# Mutating an antibody Fv against a Fis-like protein

The target is a putative Fis-like DNA-binding protein from bacteria.

Target sequence: MKRSNELSDCVKRSLERYFKDMDGEKPTSIYEMVLKNIEKPMIETVLGKAAGNLSLASQMLGVTRNTLRKKMQQLRIKG

Starting Fv, numbered sequentially along each chain: VH: QVQLQQSDAELVKPGASVKISCKASGYNFTNFNLHWAKQKPEQGLEWIGYIYVFRDETKYNEKFKGKATLTADKSSSTAYMQLNSLTSEDSAVYFCKRNAYSHWGQGTTLTVSS VL: DIQMTQSPASLSVSVGETVTITCRASENIKSELAWYQQKQGKSPQLLVYAANKLKDGVPSRFSGSGSGTQYSLKINSLQSEDFGSYYCQHSKNYPLTFGGGTRLEIK

The predicted pose of the binder on its target:
Amino acid sequence: MKRSNELSDCVKRSLERYFKDMDGEKPTSIYEMVLKNIEKPMIETVLGKAAGNLSLASQMLGVTRNTLRKKMQQLRIKG
Amino acid sequence: QVQLQQSDAELVKPGASVKISCKASGYNFTNFNLHWAKQKPEQGLEWIGYIYVFRDETKYNEKFKGKATLTADKSSSTAYMQLNSLTSEDSAVYFCKRNAYSHWGQGTTLTVSS
Amino acid sequence: DIQMTQSPASLSVSVGETVTITCRASENIKSELAWYQQKQGKSPQLLVYAANKLKDGVPSRFSGSGSGTQYSLKINSLQSEDFGSYYCQHSKNYPLTFGGGTRLEIK
């Protein structure tokens, strides 16, 4: 029985495509690149559900308000 | 569809500087190295260097250090190469390219003439 | 710097023939080699990367082979659109360097 995680499969497919697009040139930033690409839409979506309320969004995300603020600054998310 | 659109041909005098642009579309500009190469008529190709916007990283062929300066504007997805102190040896076609291998711009012809 | 010695410098051949172009690297490049085709007045286009991997959309009559310091591009059953210049390039380390090119002309 195959157990699939939709997010995991998306990451795999995206990386397979990225390696293909590199045409044999070696990537140097996959860890940071994947992290930023996942974190930004995750935070933006939760902020939307929280109607811009940072306290509620941080609670939903399971992080402190300070952590959320830092992530938003690093990822250039308006809040 | 990946596309790299370079600026028009330049005719310049010795001693001047020129800035060649390369506007990228059809892919995430910051995620790939953007390389530059030089091709003189009837000659081989020479690698100049790359810029990697994701990390603000540049790498140069030692032959071109001091001659070429690579920059980029993330908001316009445009890479630039400035060539300084031009001589007739700098007359060539210059290409930008995504990655070490693929997706070349159309080339920009530089003619340095007195 | 790694030197790439490409041969022959030119070939005059007929449509339908098979040709082989070679590149020798001055040191082991561990198959980190690409082949390009360049038509007159155009930019180079990638044919093969990683020594033997055909770029998507490139006809199967093109193939790359080799390892270590010796690499080849083979073109089976030449077509009229295959005439032009061919270059190899390594990406083992910096600076990236190119072979001197091979001009493939119609006989």

None of these binders was made or assayed; all structures and binding effects are predictions.

## Round 1

Heavy F54L shrinks a side chain lying against target Ser29, Glu32, Met33 and Lys36, while light S31N changes one with no steady contact. Relative to the starting design, our initial reference, predicted binding is about unchanged, and neither mutation is kept. Leu54 retains Met33 and Lys36, and its backbone hydrogen-bonds to the latter. New bonds to target Asn37 may offset those lost at Thr28 and Ser29.

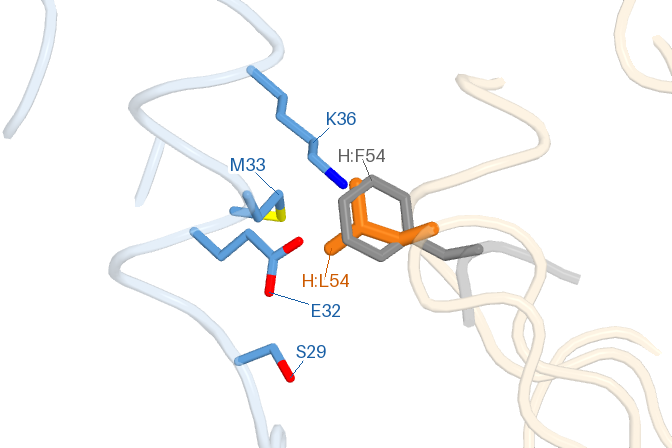
Heavy F54L beside target Ser29, Glu32, Met33 and Lys36, with the old side chain gray, the new one orange and the target blue. The close-ups each come from a single predicted structure, whose polar contacts are dashed; some don't hold up in repeat predictions, and the text doesn't count them.

## Round 2

Heavy H103V replaces a histidine grazing target Asp23, and light Y49R a tyrosine resting on Asp23 and Gly24. Upon these mutations, the complex is predicted to form about as readily, so the reference stands. Arg49 gains a salt bridge to Asp23, perhaps balanced by light Leu46 losing contact with that residue.

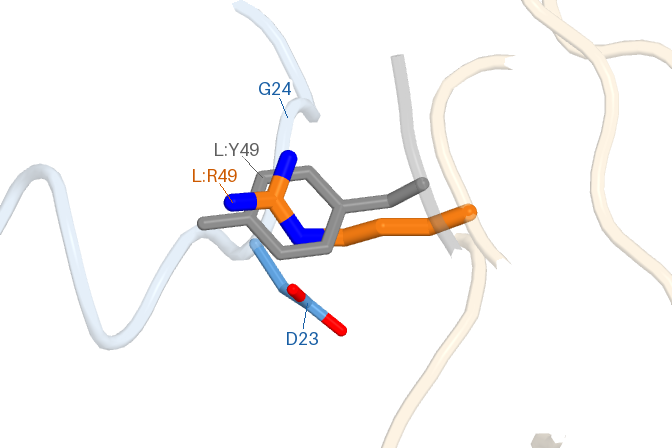
Light Y49R beside target Asp23 and Gly24.

## Round 3

Heavy F54V removes the ring touching target Ser29, Glu32, Met33 and Lys36, and heavy S102T alters a hydrogen-bond partner of Asp23. Set against the reference, this variant is a far weaker predicted binder. No reliable pose emerges, so contacts cannot explain the loss.

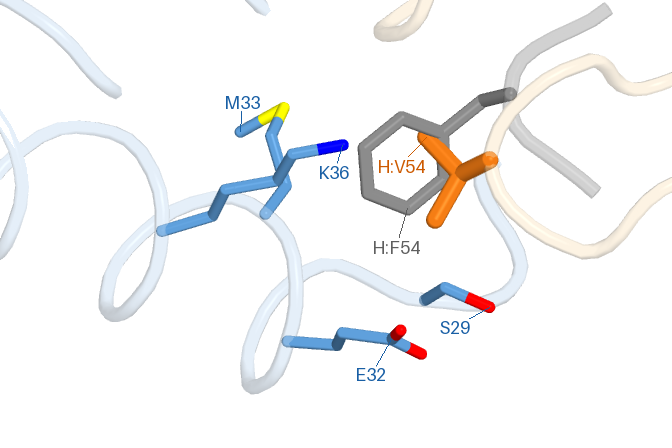
Heavy F54V with target Ser29, Glu32, Met33 and Lys36.

## Round 4

Heavy R98I replaces an arginine bonded to the backbone of target Asp21, and light K55T a lysine paired with Asp23. Computed affinity is lower than the reference's. Neither new residue holds the target, and heavy Asn99 and Ala100 lose their hydrogen bonds. Removing positive charge beside this acidic stretch is a likely cause.

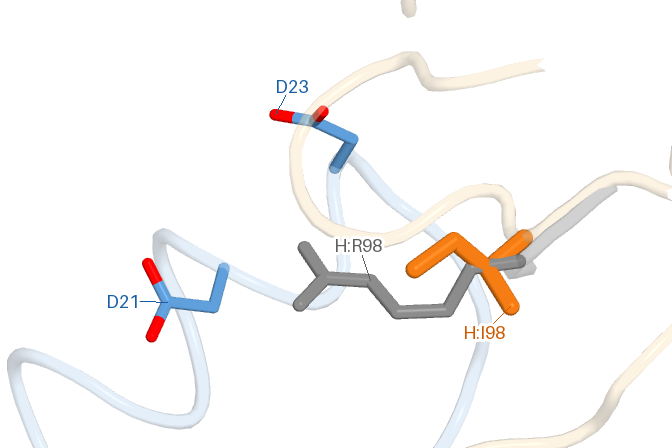
Heavy R98I near target Asp21 and Asp23.

## Round 5

Heavy F32I, R98L and S102N change a ring touching target Tyr18, Asp21 and Met22, and the hydrogen-bond partners of Asp21 and Asp23. With these mutations, affinity is expected to fall sharply. The complex cannot be modelled with confidence, leaving the cause unresolved.

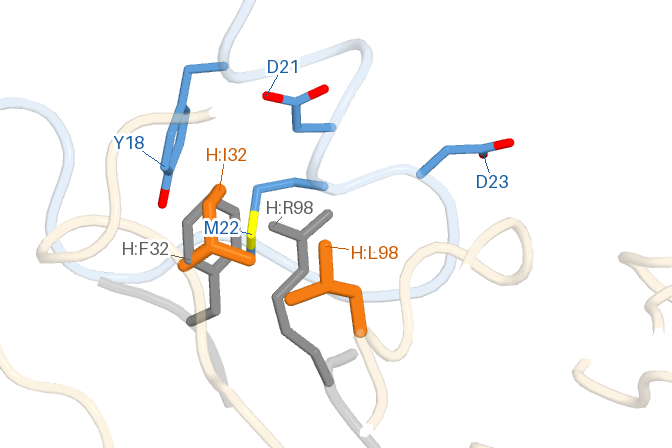
Heavy F32I and R98L with target Tyr18, Asp21, Met22 and Asp23.

## Round 6

Heavy N99K and Y101R accompany light Y49R. Asn99 bonds to the backbone of target Asp21 and touches Met22, while both tyrosines rest on Asp23 and Gly24. In predicted binding, the variant is impaired. Arg101 and Arg49 form salt bridges with Asp21 and Asp23 respectively, but Lys99 trades its contacts for Glu25, and heavy Arg98 and Ala100 lose hydrogen bonds. Added charge apparently cannot replace a close fit.

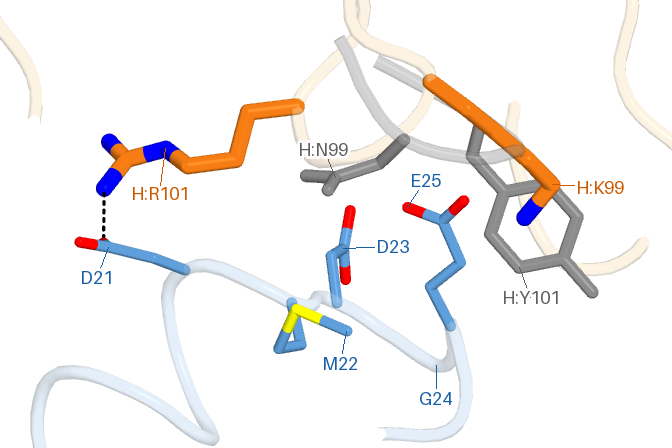
Heavy N99K and Y101R along target Asp21 to Glu25.

## Round 7

The mutations are heavy F32Y, N99I and A100G. Phe32 touches target Tyr18, Asp21 and Met22, Asn99 engages Asp21 and Met22, and Ala100 holds Glu25. Relative to the reference, predicted binding improves, and this variant takes its place.

Tyr32 hydrogen-bonds to Asp21, Ile99 lies against Met22 and Glu25, and Gly100 keeps the backbone bond to Glu25. Heavy Arg98 now forms a salt bridge with Asp21, although heavy Asn33 and His35 lose their bonds to Glu25. A hydroxyl beside the carboxylate and a hydrophobic group beside methionine plausibly help, but the contributions cannot be separated.

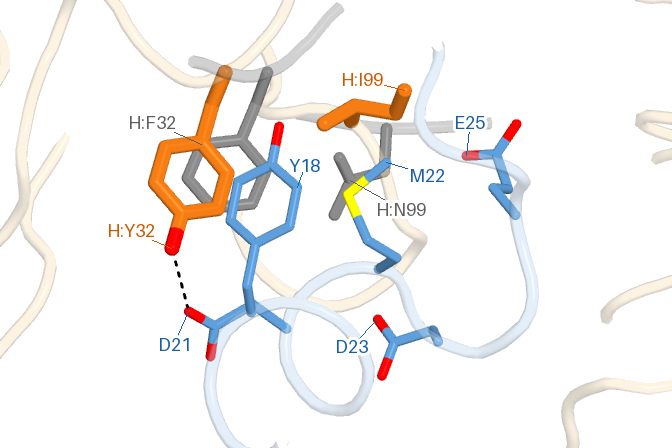
Heavy F32Y and N99I with target Tyr18, Asp21, Met22 and Glu25.

## Round 8

Heavy Y52S removes a tyrosine bonded to target Ser29, and heavy Y101K one lying against Asp23 and Glu25. Upon mutation, the modelled complex forms about as readily, and the reference is retained. Ser52 only grazes Thr28 and Ser29, whereas Lys101 keeps its predecessor's contacts and adds a bond to the Asp23 backbone. Neither ring seems essential, though the effects could cancel.

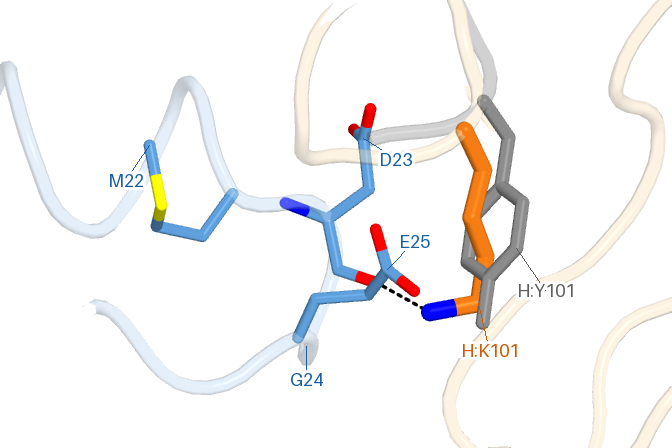
Heavy Y101K along target Met22 to Glu25.

## Round 9

Heavy R98Y replaces the salt-bridge partner of target Asp21, and light K92G a lysine brushing Lys26. Set against the reference, the variant is predicted to be a much weaker binder. Losing the charge pair is a plausible reason, but there is no dependable pose to support it.

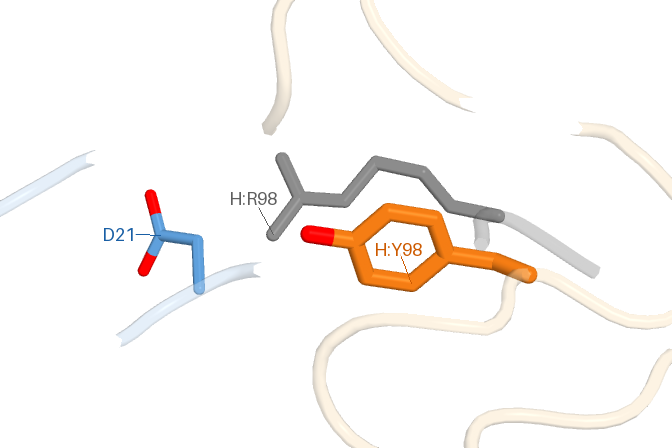
Heavy R98Y beside target Asp21.

## Round 10

Heavy Y52F and Y101F strip hydroxyls from rings at target Ser29 and at Asp23 and Glu25, while light K55R alters a salt-bridge partner of Asp23. Predicted affinity versus the reference is lower. Phe52 touches Ser29 and Met33, Phe101 shifts to Asp21, and light Arg55 makes no steady contact. Heavy Arg98 also loses its salt bridge, suggesting that even conservative changes can unsettle the grip on the aspartates.

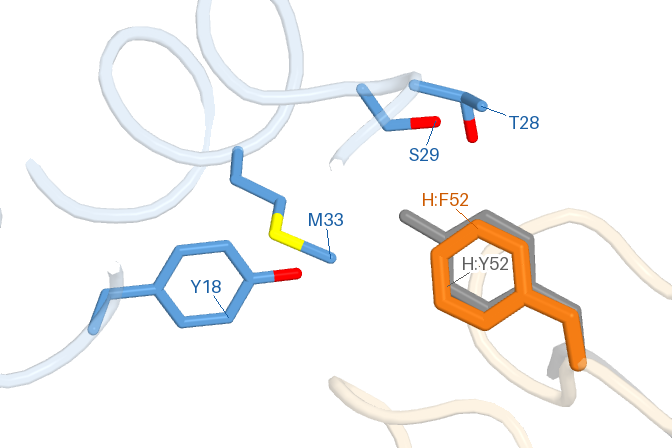
Heavy Y52F with target Tyr18, Thr28, Ser29 and Met33.

## Round 11

Heavy F54L again replaces the ring on target Ser29, Glu32, Met33 and Lys36, and heavy Y101G removes the ring on Asp23 and Glu25. With this pair, affinity is expected to increase, and the variant becomes the reference.

Leu54 touches Met33 and bonds through its backbone to Lys36, while heavy Asn28 and Asn31 reach target Asn37. Gly101 keeps the backbone bond to Asp23, which light Leu46 now touches. Since F54L brought no net gain in round 1, the benefit may come from glycine easing the loop's fit, or from the combination.

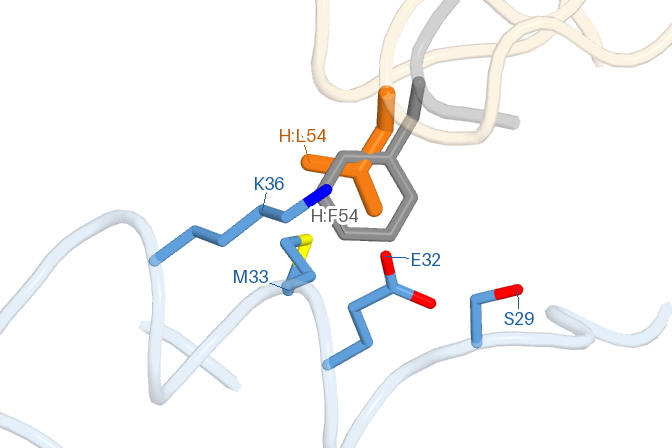
Heavy F54L beside target Ser29, Glu32, Met33 and Lys36.

## Round 12

Heavy L54F reverts the leucine on target Met33 and Lys36, and heavy I99A shortens the side chain on Met22 and Glu25. In modelled binding, the variant is impaired. Phe54 regains Ser29 and Glu32, but the bonds to Lys36 and Asn37 disappear, and Ala99 reaches only Met22. Either loss could contribute.

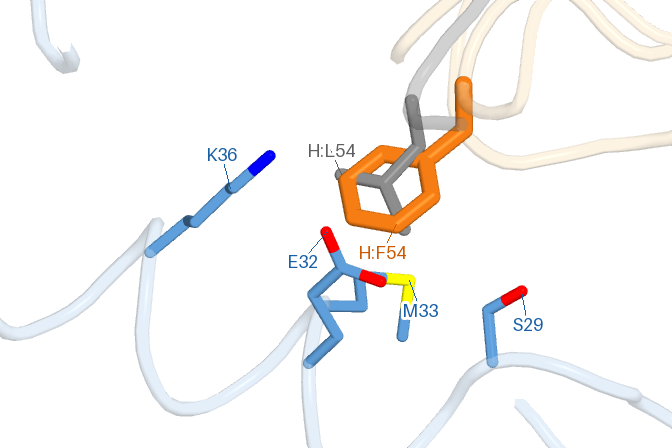
Heavy L54F with target Ser29, Glu32, Met33 and Lys36.

## Round 13

The mutations are heavy I99V, G100R and S102Y. Ile99 touches target Met22 and Glu25, Gly100 bonds to Glu25, and Ser102 holds Asp23 through backbone and hydroxyl. Relative to the reference, predicted binding deteriorates greatly. Val99 keeps its neighbours and Arg100 adds a bond to Gly24, but Tyr102 merely leans on Asp23, and heavy Leu54 releases target Lys36. Bulk in this short loop probably displaces the binder.

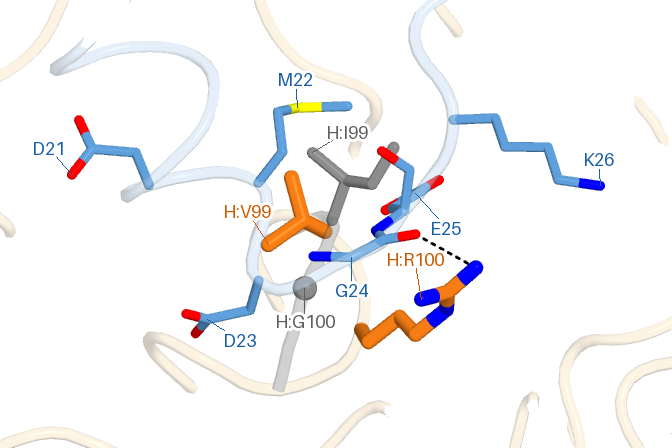
Heavy G100R and I99V along target Asp21 to Lys26.

## Round 14

Heavy L34I changes a residue without steady target contact, and heavy Y52D a ring resting on target Ser29. Upon these mutations, the complex is predicted to form about as readily, and neither is carried forward. Ile34 stays out of contact, while Asp52 and heavy Asn33 hydrogen-bond to target Thr28, perhaps compensating for bonds lost at Ser29 and Lys36.

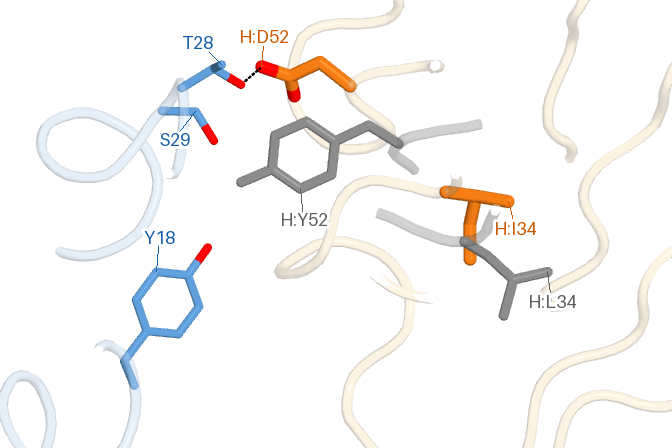
Heavy Y52D and L34I with target Tyr18, Thr28 and Ser29.

## Round 15

Heavy I99G, G100V and G101H replace the isoleucine on target Met22 and Glu25 and the glycines bonded to Glu25 and Asp23. Set against the reference, this is a far weaker binder by prediction. Gly99 scarcely reaches Glu25, Val100 retains its backbone bond, and His101 bonds to the Asp23 backbone. Lost Met22 packing and crowding at the former glycines may both matter.

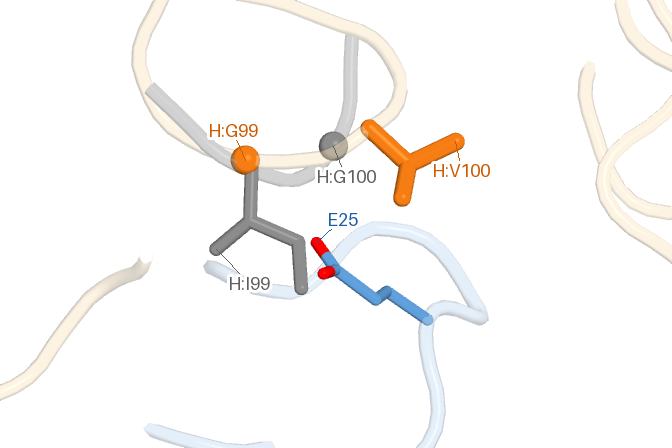
Heavy G100V and I99G near target Glu25, with the old binder overlaid on the new pose.

## Round 16

Heavy L34I, at a position lacking steady contact, joins heavy G100A, at the backbone bonded to target Glu25. Computed affinity is far lower than the reference's, and no trustworthy pose shows why. L34I was tolerated in round 14, which casts suspicion on the added methyl. Yet the starting design accommodates Ala100, so any need for glycine probably depends on the remodelled loop.

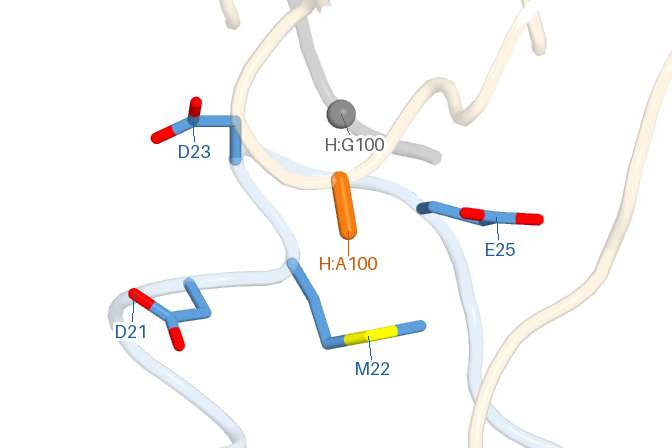
Heavy G100A with target Asp21, Met22, Asp23 and Glu25.

## Round 17

Heavy Y52W and R55Q accompany light Y49R. Tyr52 touches target Ser29, Arg55 bonds to Ser29 and pairs with Glu32, and Tyr49 rests on Asp23. With these mutations, affinity is expected to decrease. Trp52 covers Ser29 and Glu32, but Gln55 only skims the target, and Arg49 touches Asp23 while light Lys55 loses its pairing there. The missing salt bridges are a likely cause.

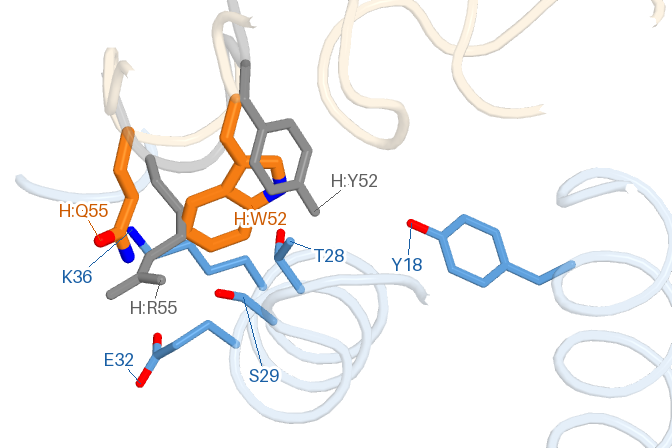
Heavy Y52W and R55Q with target Thr28, Ser29, Glu32 and Lys36.

## What the target asks of a binder

The best design comes from round 11 and carries heavy F32Y, F54L, N99I, A100G and Y101G. It is predicted to bind far better than the start, with moderate confidence in the modelled interface.

Final sequence: VH: QVQLQQSDAELVKPGASVKISCKASGYNFTNYNLHWAKQKPEQGLEWIGYIYVLRDETKYNEKFKGKATLTADKSSSTAYMQLNSLTSEDSAVYFCKRIGGSHWGQGTTLTVSS VL: DIQMTQSPASLSVSVGETVTITCRASENIKSELAWYQQKQGKSPQLLVYAANKLKDGVPSRFSGSGSGTQYSLKINSLQSEDFGSYYCQHSKNYPLTFGGGTRLEIK

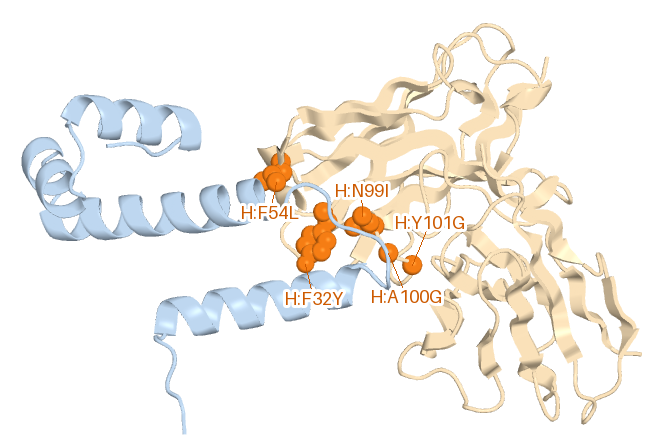
The final complex, with the target pale blue, the binder pale orange and the mutated side chains as orange spheres.

The predictions favor precisely placed partners for the target's acidic stretch from Asp21 to Glu25. Heavy Arg98, light Lys55 and heavy Lys97 supply positive charges for Asp21, Asp23 and Glu25 respectively, while heavy Tyr32 and Ser102 offer hydroxyls to the aspartates. A substantial hydrophobic side chain at heavy 99 suits target Met22, followed by glycines at 100 and 101 that bind through their backbones. Along the target helix, the predictions favor heavy Leu54 against Met33 and Lys36, and heavy Arg55 opposite Glu32. Heavy 52 appears more permissive.

They disfavor replacing heavy Arg98, heavy Ser102 or light Lys55, shrinking heavy Ile99, enlarging heavy Gly100 in the final loop, and adding charge at the expense of backbone hydrogen bonds. Because every round combines mutations, these preferences for individual positions remain inferences.